The target is a 4-vinyl reductase (4VR) domain-containing protein from a Candidatus Bathyarchaeota archaeon, possibly one domain of the full protein: MGKKKMTSERTVIPENLVLTSGSFLNLLNTLVNTFGSAGESMIYQMGHENGMVFCREVVSKINNEGESLENLFEMVINSASQIGWANMVVEEFNPQNGKIKVVLQDNSFKQFCLRLNMPQCFFLRGYISGIIKELTNVDYQFSRSECYAHGDEHCSIRLVAED

The starting design is an 89-residue minibinder: MKKELKKALEQLLKNARGVQALPELSEEEEEAVRQLIKGAKKLIKADGKDEKKAQKAFEKAHARFAKVLGKKQPFVTELGNELIAKLNS

Structure prediction before any mutation:
């Protein structure tokens, strides 16, 4: 006759905090409402630092022995897609020419894409630039994007290497 | 240059790159932030005899940034002001 252990009170410390996309957008809107364009530049910076950290965490958890830089970038972008930013697809990865493009085929913020350059746009642009900085140690700058609000089929993020 | 000043310059660069990412900058604003980034990068890399020349170029780039973008970007402007004051102390 087995004796059931009574003492297992598990303390689970979550590795992740979960926010709705609307709640996250509201945090970003607070910065923009308070600081205007300075708030927008801060959101880009926040995305950049977050993308660097995320990339580092992903790379540390995968077996990347022998992996090409392109494959590493795709693995990190796919991981970011899995945690819910967007269904992101690498369309161009050409670090030799300093050109990178990521397409956002469906994202958590689509229902909030009311105009060009919403606060979440600055965060995601920064996020991709941070992933690139971590993988390549080269600073990239946002060049341009397509956007649902502009009638484009997808949102996209283009980055070019800094001079 | 002192280690603490180099770290502050690197933070200024990060902030300036956030400004450069804004899509609605005028040609004048875009050039001002481009020059600030260039000046900060050169000053970070400078050593020995080149440091004074690089500092002078950085101060010029910052003055232009402050004139063109100071109202919109007060935090980057103030950070640069504090750096320049420390560089000249």
């Amino acid at each position: 006759m087995g004796k059931k252990k009574m003492t297992s009170e598990r303390t689970v410390i979550p590795e992740n905090l979960v926010l709705t996309s609307g709640s996250f957008l509201n945090l970003l809107n607070t910065l923009v409402n308070t600081f205007g364009s300075a708030g927008e530049s801060m959101i880009y910076q926040m995305g950049h630092e977050n993308g660097m950290v995320f990339c580092r965490e992903v790379v540390s958890k995968i077996n990347n022995e022998g992996e090409s830089l392109e494959n590493l970038f795709e693995m990190v972008i796919n991981s970011a897609s899995q945690i819910g930013w967007a269904n992101m697809v690498v369309e161009e990865f050409n670090p030799q020419n300093g050109k990178i493009k990521v397409v956002l085929q469906d994202n958590s913020f689509k229902q909030f894409c009311l105009r060009l350059n919403m606060p979440q746009c600055f965060f995601l642009r920064g996020y991709i630039s941070g992933i690139i900085k971590e993988l390549t140690n080269v600073d990239y700058q946002f060049s341009r994007s397509e956007c649902y609000a502009h009638g484009d089929e997808h949102c996209s993020i283009r980055l070019v290497a800094e001079d | 240059m002192k280690k603490e000043l180099k770290k502050a310059l690197e933070q200024l660069l990060k902030n300036a790159r956030g400004v450069q990412a804004l899509p609605e900058l005028s040609e004048e604003e875009e050039e001002a932030v481009r020059q600030l980034i260039k000046g900060a990068k050169k000053l970070i890399k400078a050593d020995g005899k080149d440091e004074k020349k690089a500092q002078k170029a950085f101060e010029k780039a910052h003055a232009r940034f402050a004139k063109v973008l100071g109202k919109k970007q007060p935090f980057v402007t103030e950070l640069g002001n504090e750096l320049i004051a420390k560089l000249n102390s």

The site includes a helical stretch of the target bearing S37, A38, E40, S41, Y44 and Q45, with F122 and R125 on another helix. Beside these lie the strand residues Q141 and F142 and loops carrying the acidic D139, E162 and D163. The binder approaches with its first, second and fourth helices and two loops. All structures and changes in binding described here come from computation, not from measurement. Each design is made from, and compared with, the best so far, called the template.

The first design, E24D, shortens an acidic residue in the loop after binder helix 1, where E24 has no lasting contact with the target. Predicted binding is essentially unchanged, and the template stays. D24 finds no steady partner either, which probably explains the indifference.

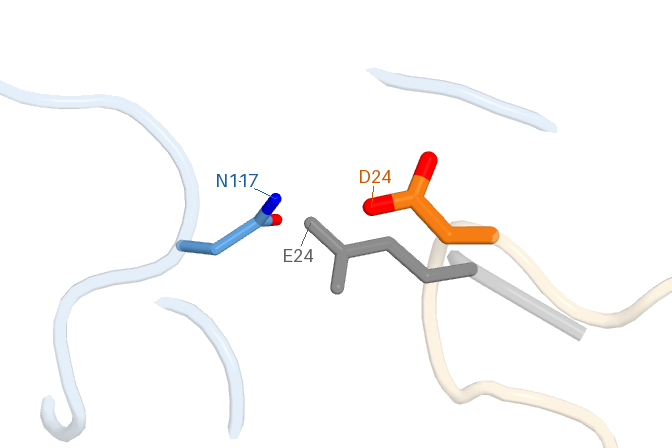
E24D near target N117, with the old side chain in gray, the new one in orange and the target in blue. Dashes in these pictures mark polar contacts in a single prediction; the text goes by what most predictions agree on, which may be fewer bonds.

In K41D/F75H, binder K41 on helix 2 gives up a salt bridge to target E162, and F75 on helix 4 gives up nonpolar contact with target F35, A38 and M42. The pair is predicted to impair binding, and the model cannot place the binder reliably. Aspartate would face a like charge and histidine is more polar than phenylalanine, so either could be responsible.

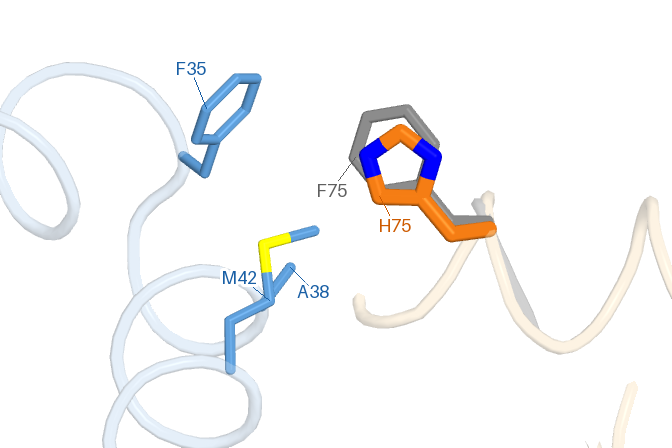
F75H overlaid on the template's pose, with target F35, A38 and M42.

K14L/A21R/F75M replaces the lysine paired with target E49, the alanine lying against target Y44, and again F75. This design is inferior by the score, with no dependable binding arrangement. Leucine cannot keep the salt bridge, arginine may be too long for the alanine's place, and methionine lacks a flat ring, but these effects cannot be separated.

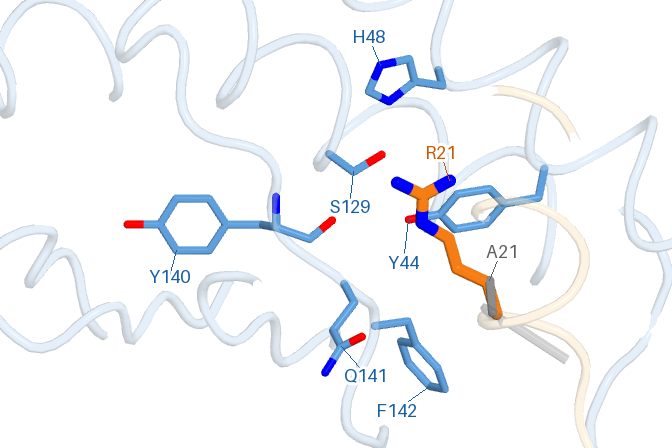
A21R overlaid on the template's pose, with target Y44, H48, S129 and Y140 to F142.

G18S adds a side chain to binder helix 1 where glycine only grazes target S41 and Y44. The result is a poorer predicted binder whose position is uncertain. A hydroxyl may be hard to accommodate so close to the target helix without a good hydrogen-bond partner.

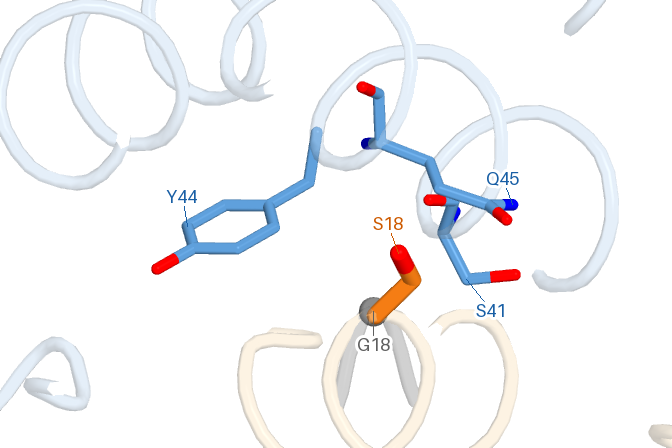
G18S overlaid on the template's pose, with target S41, Y44 and Q45.

L22N changes a loop leucine that rests on target E40 and S41. It is predicted to improve binding greatly and becomes the template. The binder shifts, and N22 now lies against target F122. Along helix 1, N15 gains close contact with target S41, R17 with Y44 and Q20 with Q141, while K14 loses its salt bridge to E49 and P23 leaves N117 and F122. Leucine may have suited its polar neighbors poorly, and the benefit probably comes from the reseating of the whole interface.

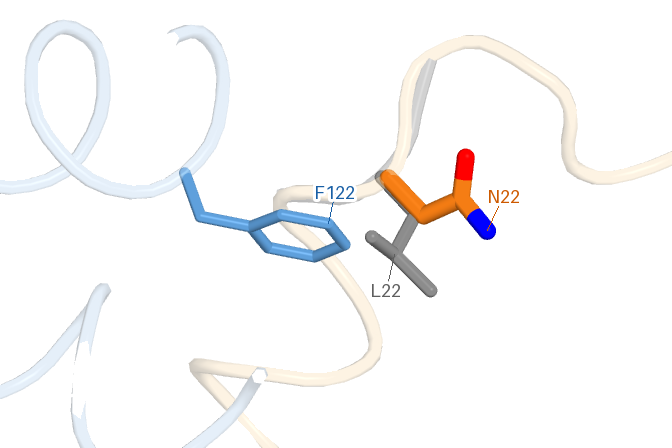
L22N beside target F122, with the earlier binder overlaid on the new pose.

A21Q/P23W/S26D alters the end of helix 1 and the following loop. Binder A21 now nestles among target Y44, F122 and F142, with a backbone hydrogen bond to R125. P23 touches target M118, C121, R125 and C147 and bonds through its backbone to H150, while S26 only brushes R144. By the score the design is far inferior, and no convincing complex emerges. Crowding is plausible, since two small, enclosed residues are enlarged at once.

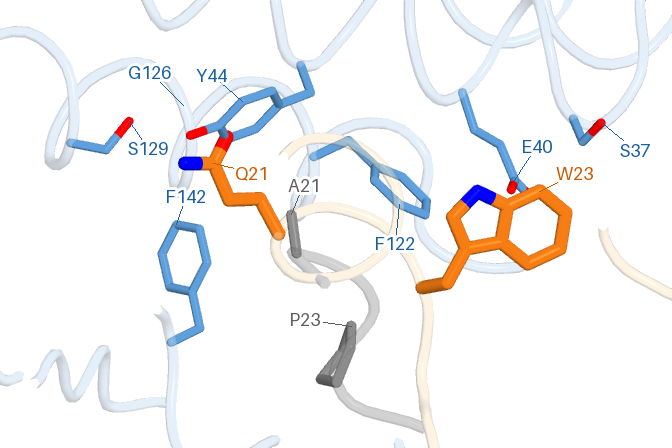
P23W and A21Q overlaid on the template's pose, with target residues including Y44, F122 and F142.

I37V trims a residue of binder helix 2 that is in slight contact with target E162. The score hardly moves, and the template is retained. Valine is just as peripheral. Binder K38 gains a salt bridge to target D163 and Q20 loses its close fit against Q141, changes that may offset each other.

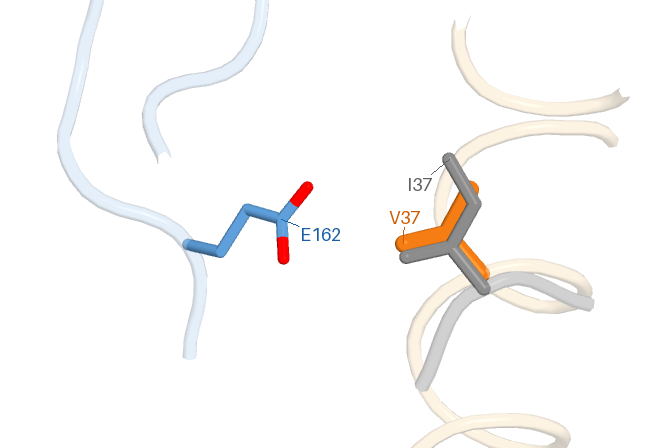
I37V beside target E162.

N15H/G18A changes neighboring turns of helix 1. Binder N15 lies against target S41 and hydrogen-bonds to both S41 and Q45, and G18 lightly touches Y44 and F122. This is a better predicted binder, and both replacements are carried forward. H15 keeps a hydrogen bond to S41, and A18 fits against S41 and Y44. Binder K14 gains a backbone hydrogen bond to target Q45 and F75 reaches S37, although R17 leaves Y44. Alanine favors a helix and may fill a small gap without the polar burden of serine, but its share cannot be separated from that of histidine.

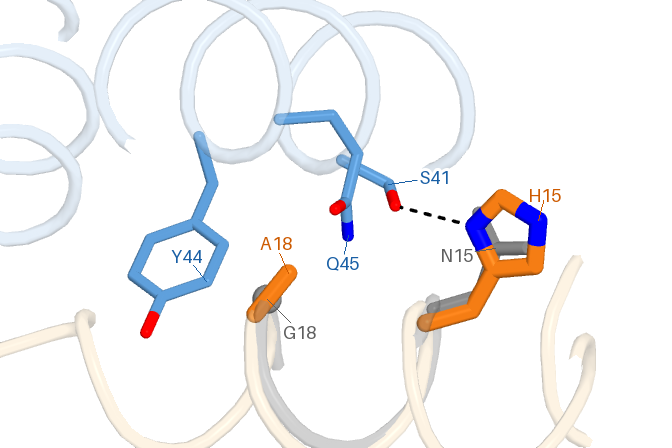
N15H and G18A with target S41, Y44 and Q45.

E24D/E27D/K41R preserves every charge. In the template, binder E24 rests on target A149, E27 skims R144, and K41 forms a salt bridge to E162 and a hydrogen bond to the backbone of D163. The combination is predicted to impair binding. Yet D24 hydrogen-bonds to target H150, D27 pairs with R144, and R41 keeps the bridge to E162, though not the bond to D163. Binder Q20 and E30 also gain contacts, with target F142 and S143. These mostly favorable-looking changes do not explain the outcome.

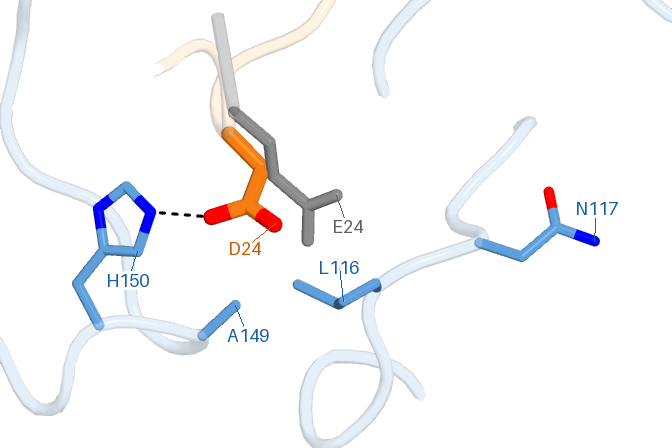
E24D with target L116, N117, A149 and H150.

The next design makes E24D alone, removing the glutamate that touches target A149. It is level with the template by the score and is not adopted. D24 meets target L116 and hydrogen-bonds to H150, apparently an even exchange.

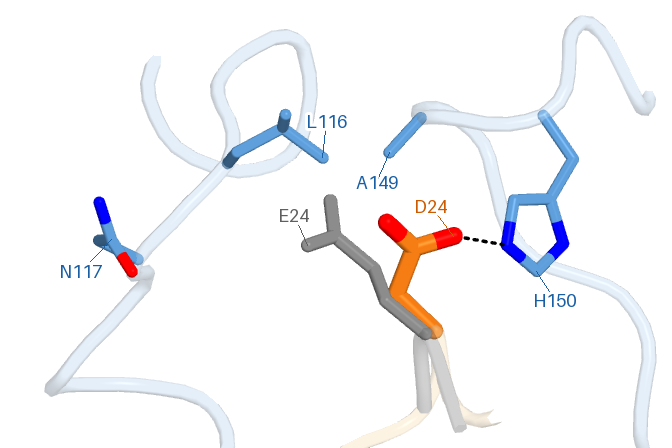
E24D as a single replacement, with target L116, N117, A149 and H150.

E27D/K41R takes the other two replacements, at the glutamate near target R144 and the lysine held by E162 and D163. The design is a much poorer predicted binder. Both new residues form salt bridges as before, and Q20 again bonds to the backbone of target F142, but the D163 hydrogen bond is absent and binder F75 loses S37. The earlier decline therefore probably arose from one or both of these replacements. The lost contacts may contribute, and evidently an added salt bridge does not guarantee a predicted gain.

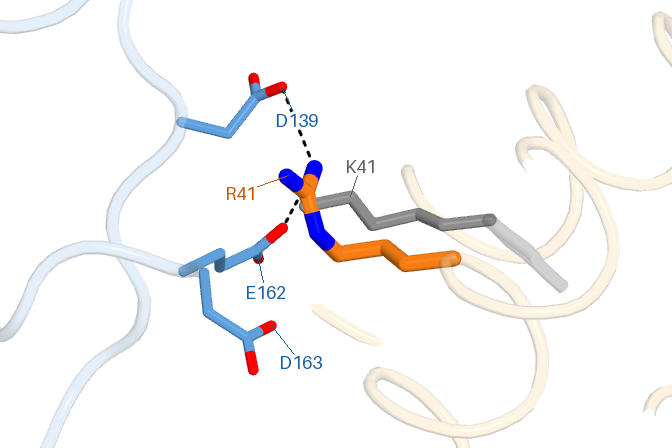
K41R with target D139, E162 and D163.

A18Y/R34Q/Q73R replaces the alanine against target S41 and Y44, a helix 2 arginine lying on Q141, and a loop glutamine hydrogen-bonded to E40. It is predicted to impair binding severely, leaving the binder without a well-defined position. Tyrosine probably cannot fit where alanine sits, although the other replacements may add to the loss.

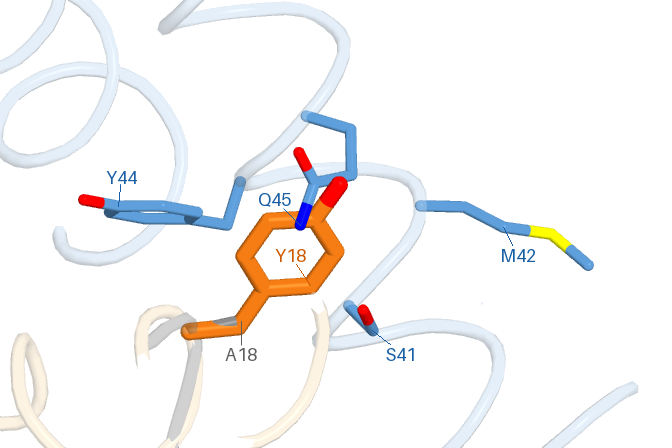
A18Y overlaid on the template's pose, with target S41, M42, Y44 and Q45.

In R17M/L25S/E30R, the original R17 bridges target D139 and E162, while L25 and E30 each make a backbone-mediated hydrogen bond with target R144. The design proves far inferior by the score, and its placement is unreliable. Methionine cannot pair with the two carboxylates, and R30 would bring positive charge toward R144. Both are plausible causes, and an effect of serine cannot be excluded.

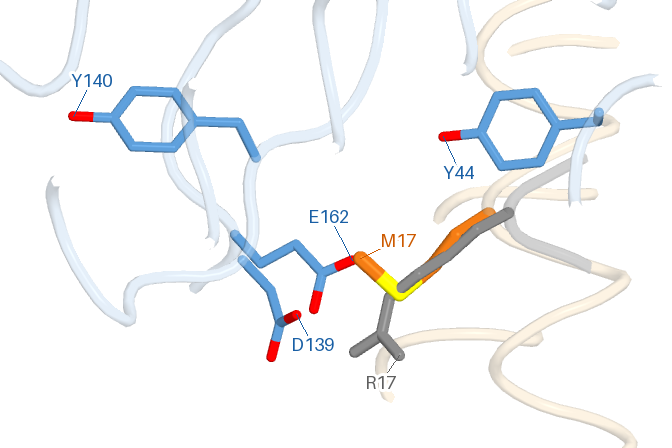
R17M overlaid on the template's pose, with target Y44, D139, Y140 and E162.

R17Q/Q20R/P23R also removes the bridging arginine. It further replaces Q20, which touches target Q141 and F142 and hydrogen-bonds to the former, and P23, which contacts C121, C147 and H150. A much poorer predicted binder results, again with no trustworthy complex. The loss of two salt bridges may combine with the difficulty of housing two long, charged side chains.

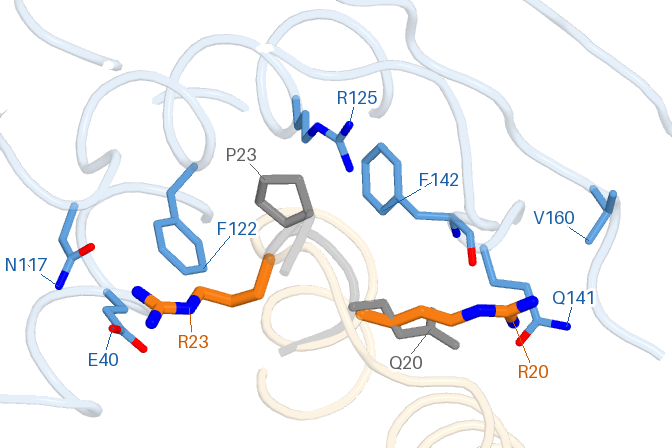
P23R and Q20R overlaid on the template's pose, with target residues including F122, R125, Q141 and F142.

Q20G/E24D/R34H changes the two binder residues resting on target Q141, one of which, Q20, also touches F142, together with the glutamate against A149. The combination is predicted to improve binding markedly and becomes the template. G20 makes only faint contact with F142, whereas H34 keeps the contact with Q141 and hydrogen-bonds to the backbone of F142. D24 bonds to target H150, and P23 loses both H150 and C147. Along binder helix 2, E30 settles against target S143, I37 against E162 and K38 against D163. Smaller residues at 20 and 34 may let this helix approach the strand more closely. E24D alone made little difference, which points toward the other two without distinguishing them.

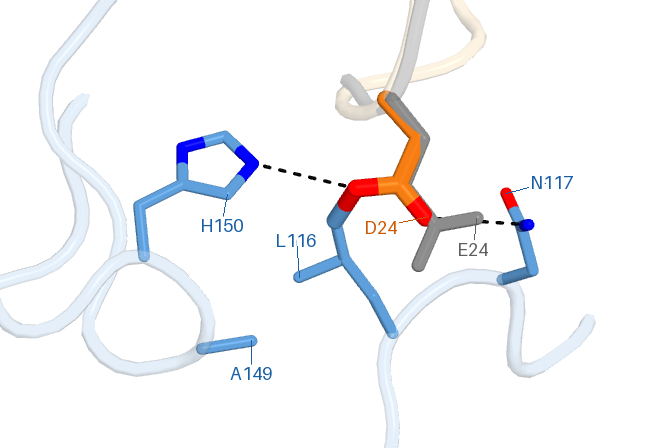
E24D within Q20G/E24D/R34H, with target L116, N117, A149 and H150.

E30N shortens and neutralizes the binder glutamate that lies on target S143 and hydrogen-bonds to the backbone of R144. Predicted binding is about the same, so the template stands. N30 only grazes target F142, S143 and R144, and binder K38 loses its close fit against D163, suggesting that these contacts contribute little.

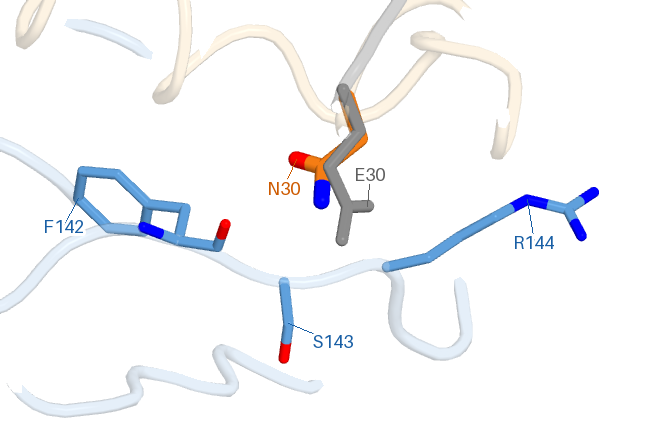
E30N with target F142, S143 and R144.

The best design overall carries N15H/G18A/Q20G/L22N/E24D/R34H. It is a far better predicted binder than the starting design, and its interface is modelled with confidence.

Its sequence is: MKKELKKALEQLLKHARAVGANPDLSEEEEEAVHQLIKGAKKLIKADGKDEKKAQKAFEKAHARFAKVLGKKQPFVTELGNELIAKLNS

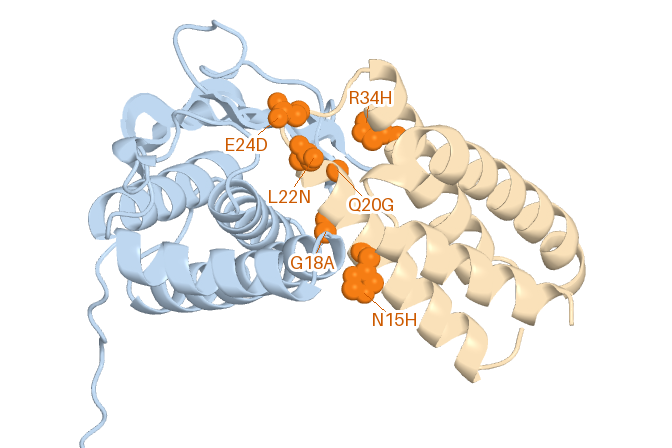
The final complex, with the target in pale blue, the binder in pale orange and the side chains that differ from the start as orange spheres.

For this target, the predictions favor small side chains where binder helix 1 and its loop meet target S41, Y44, C121 and F122: alanine at 18 and 21, and proline at 23. Asparagine is preferred to leucine at 22, the only large gain traced to a single replacement. Histidine at 15 supplies a hydrogen bond to target S41. Along target Q141 and F142, the favored combination is glycine at 20 with a histidine at 34 that bonds to the strand's backbone. Binder R17, K38 and K41 provide positive charge for target D139, E162 and D163, while Q73 and the aromatic F75 hold the region around target S37, A38 and E40. Binder positions 24, 30 and 37 tolerate the conservative replacements tried.

The predictions disfavor serine at 18 and the E27D/K41R pair. They also disfavor designs that put bulky residues at 18, 21 or 23, remove the positive charge at 17 or 41, or replace F75, although each of these was tested only alongside other replacements.